# Side-chain swaps in a minibinder against a Eubacteriales mobilization protein

A tyrosine beside a patch of small alanine and threonine side chains marked the helical site on the target, a mobilization protein from Eubacteriales. Glutamates lay at the edge of this patch. Nothing was tested at the bench: all structures and all effects on binding were computed predictions.

Target sequence: MQSADNAEKFITTRKIDSFESLVKFTADKEQKYQQLETVHLSKGQKLSRLKELSKMYALFAPIQASYKESQSLKGLAKMRYDKEHKDSLSKYPELKERMQSLLQNGEKVTPKQWKAEIQSLQSEYDSIGREQTKTATELAYAEVISYNKKNLERELQNESRQHNRQQNKTKWREEEI

Starting binder, 79 residues: QDDDFLDPEEAELKFGFLKRRLNRKEEEVEESDDSEEEKEEKKKAIREYLELVEKKEDDFKNKGNSDALVMPPFNYSNQ

A model of the two together, with the target as the first chain:
Amino acid sequence: MQSADNAEKFITTRKIDSFESLVKFTADKEQKYQQLETVHLSKGQKLSRLKELSKMYALFAPIQASYKESQSLKGLAKMRYDKEHKDSLSKYPELKERMQSLLQNGEKVTPKQWKAEIQSLQSEYDSIGREQTKTATELAYAEVISYNKKNLERELQNESRQHNRQQNKTKWREEEI
Amino acid sequence: QDDDFLDPEEAELKFGFLKRRLNRKEEEVEESDDSEEEKEEKKKAIREYLELVEKKEDDFKNKGNSDALVMPPFNYSNQ
């Protein structure tokens, strides 16, 4: 009952007025659904990579800061600093190599740009996901309408055959009597 | 406000559509020319995604979680 009311509202809102228009609507929405899924996956993969880069940078940044401070110092000041920060400085070569291994050729460490790109991509990813949900719902309605139309047509055909048999039986009886 | 708002019956139709679509993918994988090992990997990915669809449907119905209406994209290679 509620589902039938929603399907009727769906038909009216989308102006689906024939089986031909339902077939075209379905084909168009199926193509849109597939396109959305492809873009959704692509943006999700890029988003995941940028988040990995940002996470690695969060680990690397304080270690890099210690290394840069050590390189800016000389004499006794450097000796005191290096001794106090030995743990951080010992990690620098490994973390630098890990950070570089995540970068593509020519790509620089740009954490502010990564953060801005993550925010933009997250918004697009979420918007595509919502649009895909809307499109899936439209396809679900189109599927129900198509199924119900097939069942109605079979019922009308069966009623027509049964009616003709009933008329033929009545005609035979009248002629006998 | 939100373009993805669905009442409970619309959500049920959408989840049903997703499940039927995934069952068809599983049939296509079984009938494909892939090796038996590759078929099993693809079927596992489909079954795991089906479990996610059912979990999201349950979360929507029982917990009223409208965020459950949004699915991540399906991908054979991330399973």
């Amino acid at each position: 009952m509620q589902s039938a009311d929603n399907a009727e509202k769906f038909i009216t809102t989308r102006k689906i007025d024939s089986f031909e228009s339902l077939v075209k609507f379905t084909a168009d929405k199926e193509q849109k659904y597939q396109q959305l899924e492809t873009v959704h996956l692509s943006k999700g993969q890029k988003l995941s990579r940028l988040k990995e880069l940002s996470k690695m940078y969060a680990l690397f940044a304080p270690i890099q800061a210690s290394y840069k401070e050590s390189q800016s110092l000389k004499g006794l000041a450097k000796m005191r600093y290096d001794k106090e920060h030995k743990d951080s400085l010992s990690k620098y070569p490994e973390l630098k190599e890990r950070m570089q291994s995540l970068l593509q050729n020519g790509e620089k460490v740009t954490p502010k740009q990564w953060k801005a790109e993550i925010q933009s991509l997250q918004s697009e990813y979420d918007s595509i996901g919502r649009e895909q949900t809307k499109t899936a719902t439209e396809l679900a309605y189109a599927e129900v309408i198509s199924y119900n139309k097939k069942n109605l047509e079979r019922e009308l055909q069966n009623e027509s055959r049964q009616h003709n048999r009933q008329q033929n039986k009545t005609k035979w009886r009248e002629e006998e009597i | 406000q939100d373009d993805d708002f669905l009442d409970p019956e619309e959500a049920e139709l959408k989840f049903g559509f997703l499940k039927r679509r995934l069952n068809r993918k599983e049939e296509e994988v079984e009938e494909s020319d892939d090796s038996e090992e590759e078929k099993e990997e693809k079927k596992k990915a489909i079954r795991e995604y089906l479990e996610l669809v059912e979990k999201k449907e349950d979360d929507f119905k029982n917990k009223g979680n409208s965020d459950a209406l949004v699915m991540p994209p399906f991908n054979y290679s991330n399973q």

The binder's first helix ran across target Tyr141, Ala136 and Ala140, while a loop near its C-terminus reached target His40, Leu41 and Tyr125. Each design was made from the best one so far, called the parent. Swapped residues always belong to the binder, and their contact partners to the target.

1. Arginines 20 and 21 were changed to lysine, and methionine 71 to tyrosine. Arg20 had formed a salt bridge with Glu143, Arg21 had paired with Glu30 and rested on Tyr33, and Met71 had grazed His40 and Thr133. For these swaps, predicted binding was far lower. The binder could not be placed reliably. Since charge was conserved, the loss may reflect lysine's shorter reach or the bulk of Tyr71.

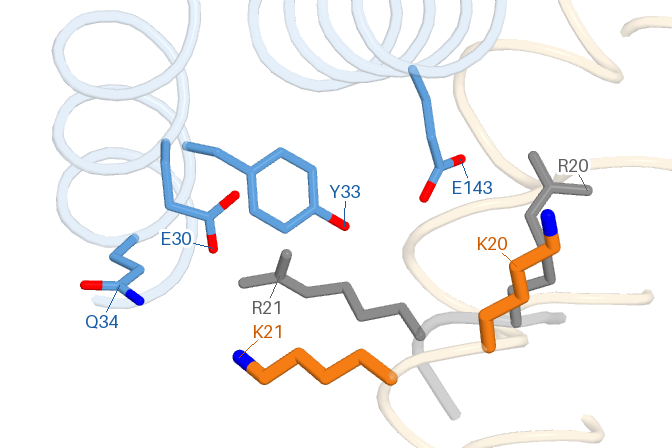
Arginines 20 and 21 to lysine, overlaid on the parent's pose, with old side chains gray, new ones orange, and target Glu30, Tyr33, Gln34 and Glu143 blue. These views use one predicted model apiece and draw its polar contacts as dashes; only those that persist from model to model count as bonds in the text.

2. Phenylalanine 60 was changed to proline and glutamine 79 to arginine. Neither had touched the target consistently. In the model, the pair appeared to leave the binder worse at binding. The new residues made no steady contact either, but binder Leu69 lost its backbone hydrogen bond to target Thr133. Proline may have distorted the second helix and shifted the loop beyond it.

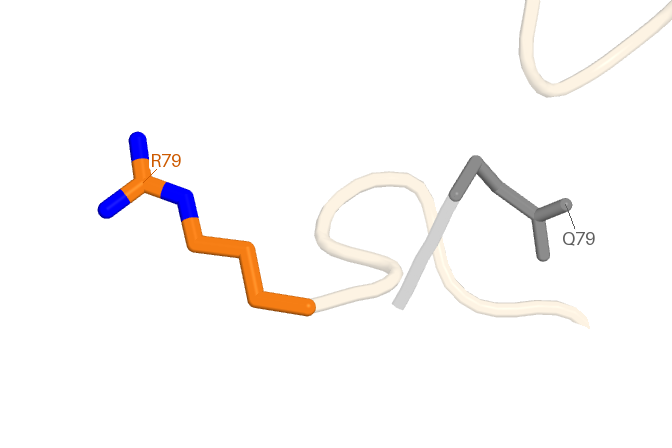
Glutamine 79 to arginine, with the parent overlaid on the new pose and no target residue near enough to draw.

3. The swaps were glutamate 10 to aspartate, phenylalanine 17 to tyrosine and methionine 71 to leucine. Glu10 had packed against and hydrogen-bonded to Tyr141, Phe17 had covered Ala136, Leu139, Ala140 and Glu143, and Met71 had been peripheral. When these were modeled, the complex was stabilized, and this design became the parent. Asp10 kept the Tyr141 contacts and added Thr137, Tyr17 hydrogen-bonded to Glu30, and Leu71 only brushed His40. Binder Asp4 left target Arg130. A ring that could both pack and donate a hydrogen bond may have helped, although no swap was isolated.

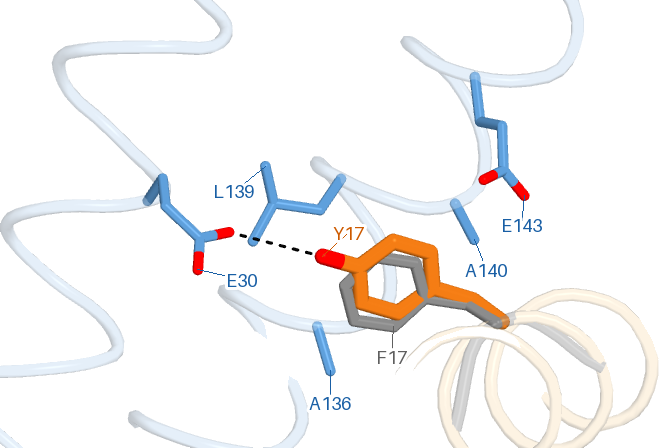
Phenylalanine 17 to tyrosine, with target Glu30, Ala136, Leu139, Ala140 and Glu143.

4. Leucine 13, which lay against Tyr141, was changed to proline, and leucine 71, at the fringe of His40, to phenylalanine. For this pair, computed binding was much lower. Pro13 still met Tyr141 and Phe71 remained marginal. Binder Arg21 gained a salt bridge to target Glu37, but Asp10 lost its hydrogen bond to target Tyr141 and Val70 left target Arg130. Proline, which lacks a backbone amide hydrogen, probably disturbed the main binding helix.

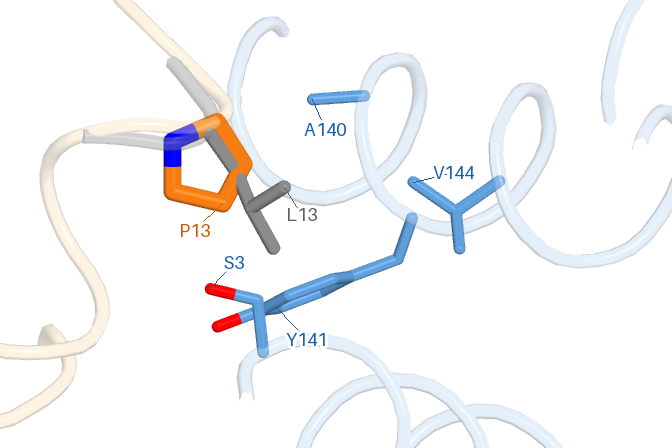
Leucine 13 to proline, with target Ser3, Ala140, Tyr141 and Val144.

5. The swaps were lysine 14 to tryptophan, tyrosine 17 to valine and valine 70 to glutamine. Lys14 had lain along Thr133, Ala136 and Thr137, Tyr17 had linked Glu30 with the Leu139 patch, and Val70 had touched Gly129 and Arg130. In the model, the changes appeared to make the binder far worse at binding. No dependable arrangement emerged. Valine probably could not cover the ring's footprint, though either accompanying swap could also have hurt.

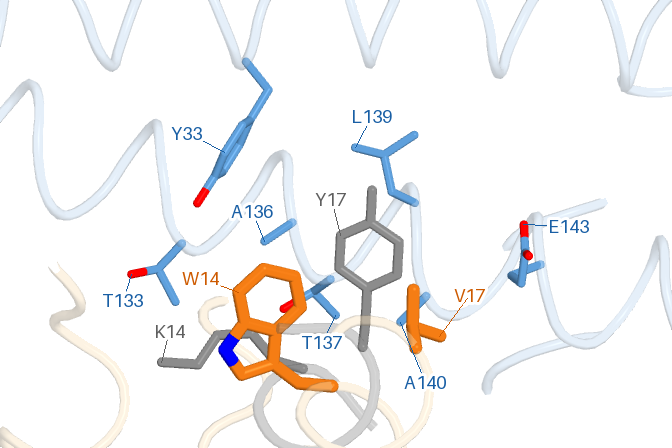
Tyrosine 17 to valine and lysine 14 to tryptophan, with target Tyr33, Thr133, Ala136, Leu139 and Glu143.

6. Lysine 14, over Thr133, Ala136 and Thr137, was changed to phenylalanine, and glutamate 54, without a steady partner, to lysine. When both were modeled, the complex was stabilized, and the swaps were carried forward. Phe14 sat on Thr133 and Ala136, while Lys54 stayed off the interface. Binder Glu9 gained packing against target Ser3, and Tyr17 lost its hydrogen bond to target Glu30, suggesting that bond was dispensable. A flat, nonpolar ring plausibly suited the methyl groups of threonine and alanine, although the charge reversal at 54 may have contributed.

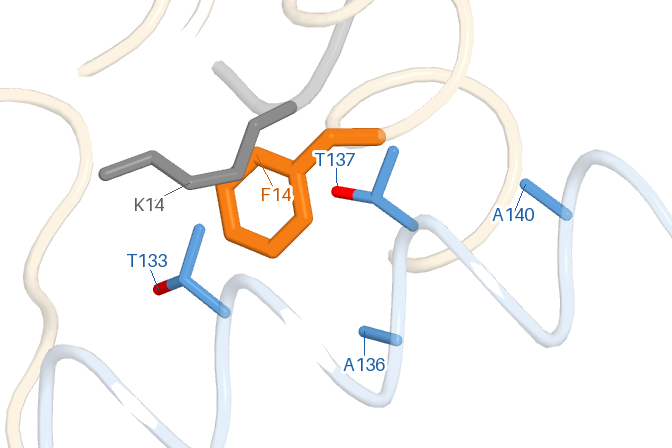
Lysine 14 to phenylalanine, with target Thr133, Ala136, Thr137 and Ala140.

7. The swaps were glutamate 9 to arginine, leucine 13 to phenylalanine and arginine 21 to lysine. Glu9 had touched Gln2 and hydrogen-bonded to Ser3 and Asn6, Leu13 had met Tyr141, and Arg21 had engaged Glu30 and Tyr33. For this set, predicted binding was lower. Phe13 spread across Ser3, Ala140, Tyr141 and Val144, but Arg9 scarcely reached Asn6 and Lys21 retained only Tyr33. Binder Phe74 also lost its backbone hydrogen bond to target Glu37. The lost polar contacts probably outweighed the added packing.

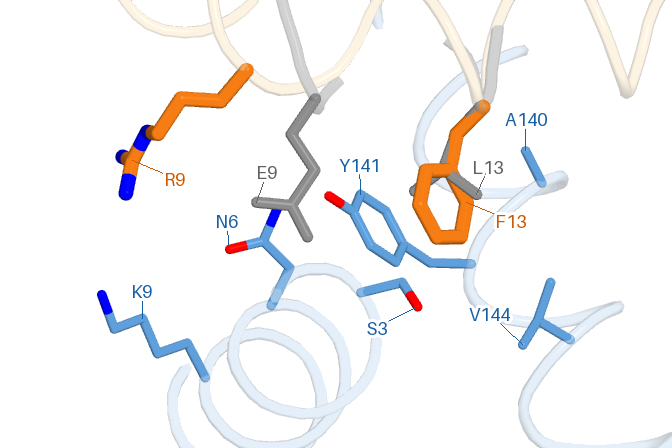
Glutamate 9 to arginine and leucine 13 to phenylalanine, with the parent overlaid on the new pose near target Ser3, Asn6, Tyr141 and Val144.

8. Aspartate 10 was returned to glutamate, alongside glutamate 48 to lysine and lysine 61 to arginine. Only Asp10 had a steady partner, Tyr141. In the model, the binder appeared no better or worse at binding, and the parent was retained. Glu10 packed against Tyr141 without the hydrogen bond, suggesting that this bond contributed little here.

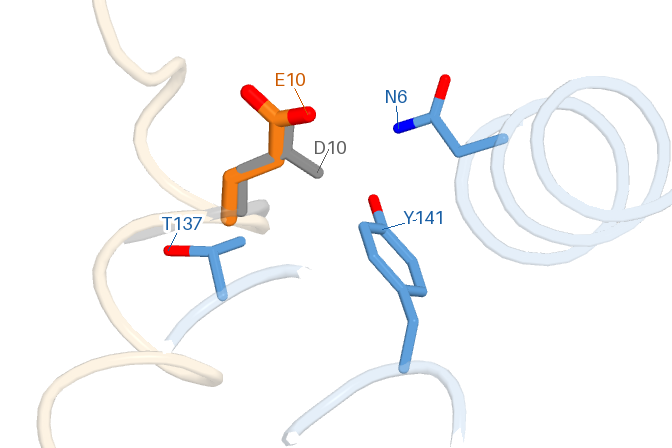
Aspartate 10 to glutamate, with target Asn6, Thr137 and Tyr141.

9. Phenylalanine 74 was changed to leucine and asparagine 75 to aspartate. The Phe74 backbone had hydrogen-bonded to Glu37, and Asn75 had rested on Leu41. When the pair was modeled, the complex's stability was essentially unaffected, and neither swap was kept. Leu74 merely grazed Leu41, while Asp75 stayed against it. New contacts from binder Phe5 to target Lys134 and binder Asp10 to target Thr137 may have offset the missing bond.

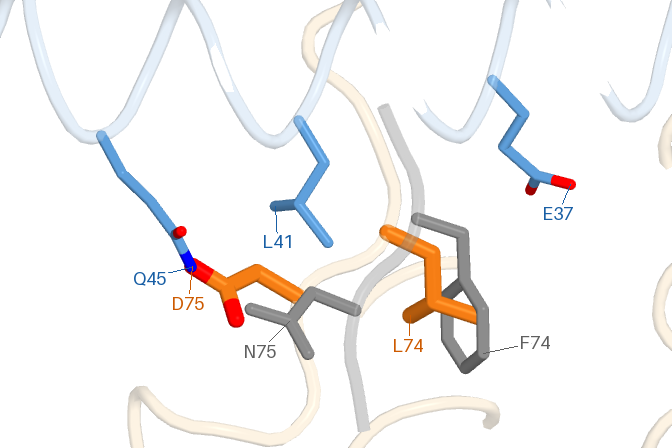
Phenylalanine 74 to leucine and asparagine 75 to aspartate, with target Glu37, Leu41 and Gln45.

10. Aspartate 58, off the interface, was changed to glutamate, and asparagine 75, against Leu41, to aspartate. For these swaps, predicted binding was about steady, and the parent stayed. Glu58 found no partner, Asp75 kept Leu41, and binder Phe5 again reached target Lys134. Aspartate's close resemblance to asparagine in shape probably preserved the packing.

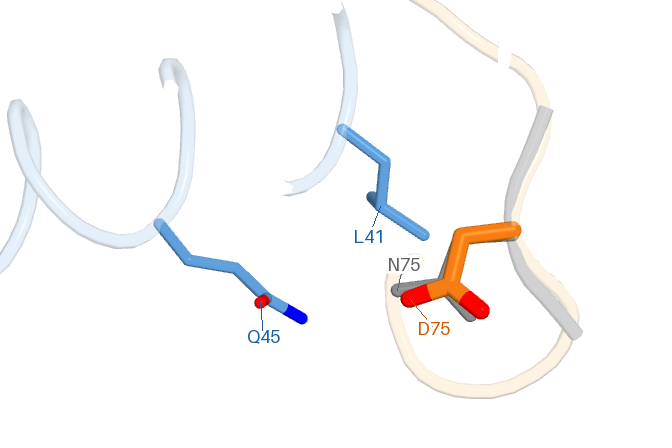
Asparagine 75 to aspartate, with target Leu41 and Gln45.

11. The swaps were phenylalanine 14 to glutamine, arginine 21 to glutamate and arginine 24 to leucine. Phe14 had covered Thr133 and Ala136, while Arg21 and Arg24 had formed salt bridges with Glu30 and Glu143, respectively. In the model, the binder appeared much worse at binding. Its position was uncertain. Glu21 would be expected to repel target Glu30, Leu24 could not form a salt bridge, and Gln14 offered less nonpolar surface.

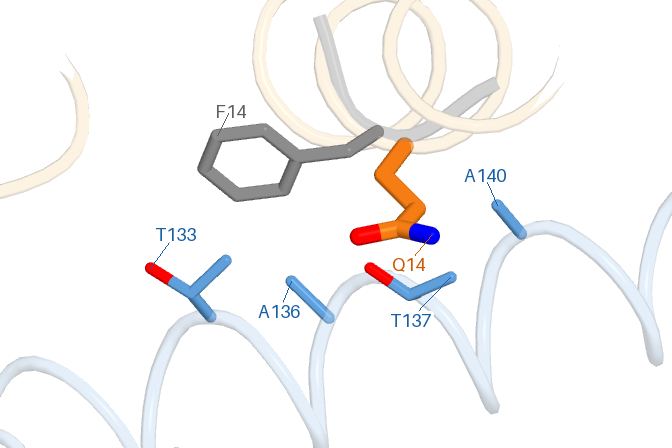
Phenylalanine 14 to glutamine, overlaid on the parent's pose, with target Thr133, Ala136, Thr137 and Ala140.

12. Leucine 13 and tyrosine 17 were both changed to isoleucine. Leu13 had touched Tyr141, and Tyr17 had spanned Ala136, Leu139, Ala140 and Glu143. When these were modeled, the complex was strongly destabilized. No contacts could be assigned with confidence. Isoleucine branches next to the backbone and may have fitted this helix face poorly, besides lacking the ring's breadth.

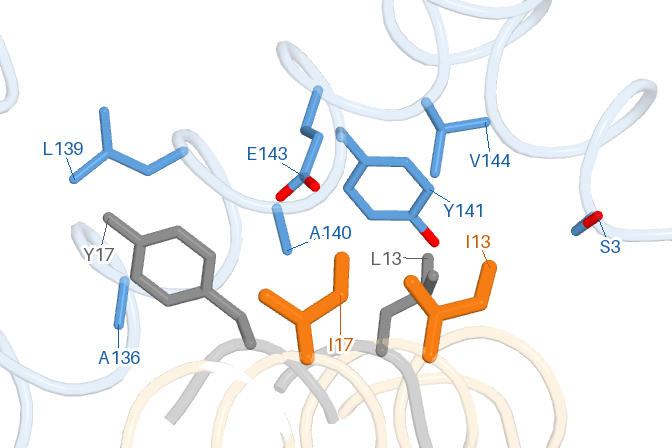
Leucine 13 and tyrosine 17 to isoleucine, with target Ala136, Leu139, Ala140, Tyr141 and Glu143.

13. The swaps were phenylalanine 14 to lysine, tyrosine 17 to phenylalanine and leucine 71 to methionine, all restoring starting residues. The two rings had shared the patch around Ala136, and Leu71 had skimmed His40. For this set, computed binding was lower. Lys14 lay on Thr133, Ala136 and Thr137, Phe17 lacked the Glu143 contact, and Met71 stayed marginal. Binder Phe5 moved from target Arg130 to target Phe10, Arg14 and Thr137, Leu6 left target Thr137, and Glu9 lost a hydrogen bond to target Ser3. Because Asp10 and Lys54 remained, the earlier gains probably depended partly on positions 14, 17 or 71.

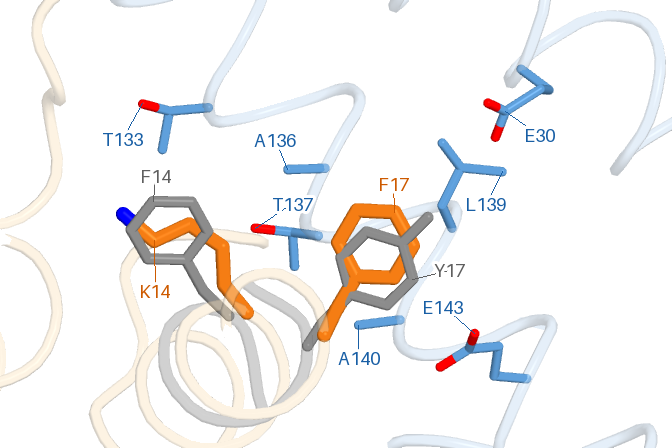
Phenylalanine 14 to lysine and tyrosine 17 to phenylalanine, with target Glu30, Thr133, Ala136, Leu139 and Glu143.

14. The swaps were arginine 21 to phenylalanine, leucine 69 to tyrosine and proline 73 to tryptophan. Arg21 had engaged Glu30 and Tyr33, the Leu69 backbone had hydrogen-bonded to Thr133, and Pro73 had nestled among His40, Leu41 and Tyr125. In the model, the binder appeared far less able to bind. It had no reliable placement. Phenylalanine could not replace the salt bridge, and tryptophan may have been too large for the proline's niche.

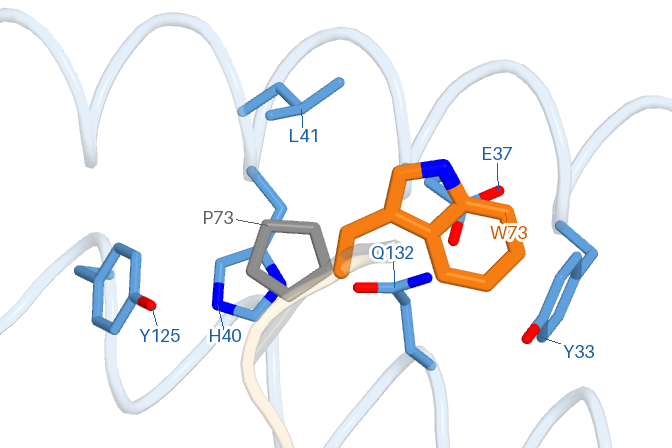
Proline 73 to tryptophan, overlaid on the parent's pose, with target Glu37, His40, Leu41 and Tyr125.

15. Tyrosine 17 and prolines 72 and 73 were each changed to valine. Tyr17 had covered the Leu139 patch, and Pro73 had contacted His40, Leu41 and Tyr125, with Pro72 at the rim. When these were modeled, the complex was greatly destabilized. Its geometry was unresolved. Reduced packing at 17 and a more flexible loop were both plausible causes.

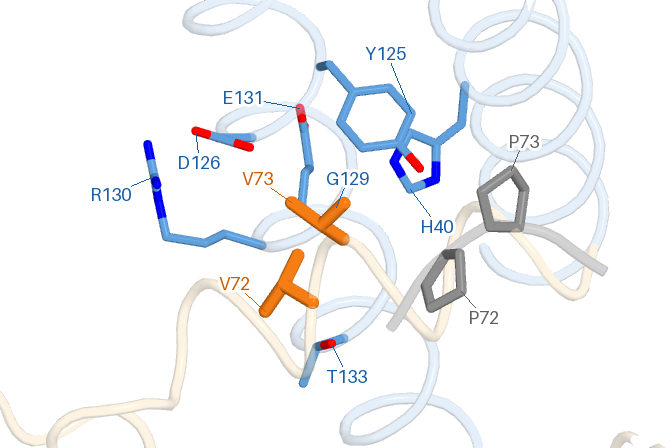
Prolines 72 and 73 to valine, overlaid on the parent's pose, with target His40, Tyr125, Gly129 and Arg130.

16. Glutamates 27 and 51, neither in steady contact with the target, were changed to lysine. For this pair, predicted binding was roughly unchanged, and the parent was kept. The lysines also found no partners, which probably explains why reversing these charges mattered little.

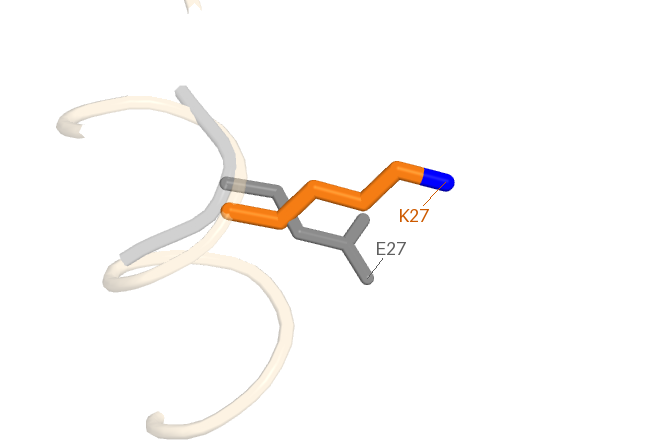
Glutamate 27 to lysine, with no target residue near enough to draw.

17. The swaps were phenylalanine 5 to tyrosine, arginine 21 to asparagine and proline 72 to tyrosine. Phe5 had rested on Arg130 and Thr133, Arg21 had held Glu30 and Tyr33, and Pro72 had brushed His40 and Tyr125. In the model, the changes appeared to leave the binder far worse at binding. No trustworthy complex was obtained. Short, neutral asparagine could not supply the salt bridge, although either tyrosine may also have interfered.

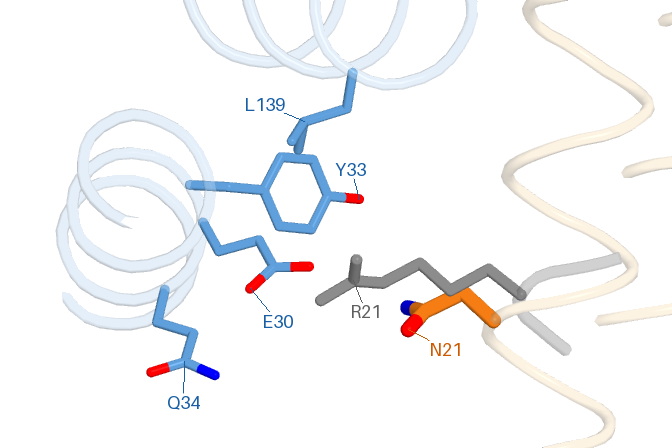
Arginine 21 to asparagine, with target Glu30, Tyr33, Gln34 and Leu139.

Design 6 was the best overall and was predicted to bind far better than the start. It carried glutamate 10 to aspartate, lysine 14 to phenylalanine, phenylalanine 17 to tyrosine, glutamate 54 to lysine and methionine 71 to leucine.

Final sequence: QDDDFLDPEDAELFFGYLKRRLNRKEEEVEESDDSEEEKEEKKKAIREYLELVKKKEDDFKNKGNSDALVLPPFNYSNQ

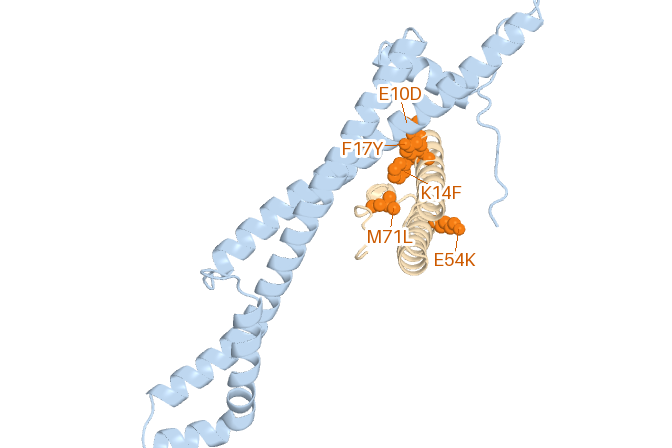
The whole final complex, with the target pale blue, the binder pale orange and side chains that differ from the start as orange spheres.

Because swaps always came in groups, preferences at single positions remain inferences. The predictions favored a first helix with aromatic Phe14 and Tyr17 over target Thr133, Ala136, Leu139 and Ala140, and with Leu13 and either acidic residue at 10 against target Tyr141. Around this center they favored polar anchors: Glu9 for target Ser3 and Asn6, Arg21 for target Glu30 and Tyr33, and Arg20 and Arg24 for target Glu143. In the binder's loops, the favored interface kept nonpolar Phe5, Leu6 and Val70 along the target helix from Gly129 to Thr137, and compact Pro73 against target His40, Leu41 and Tyr125.

The predictions disfavored every design that replaced Arg21, put valine or isoleucine at 17, introduced proline into a helix or replaced Pro72 or Pro73. They tolerated leucine at 74, aspartate at 75 and charge reversals at 27, 48 and 51, away from the interface.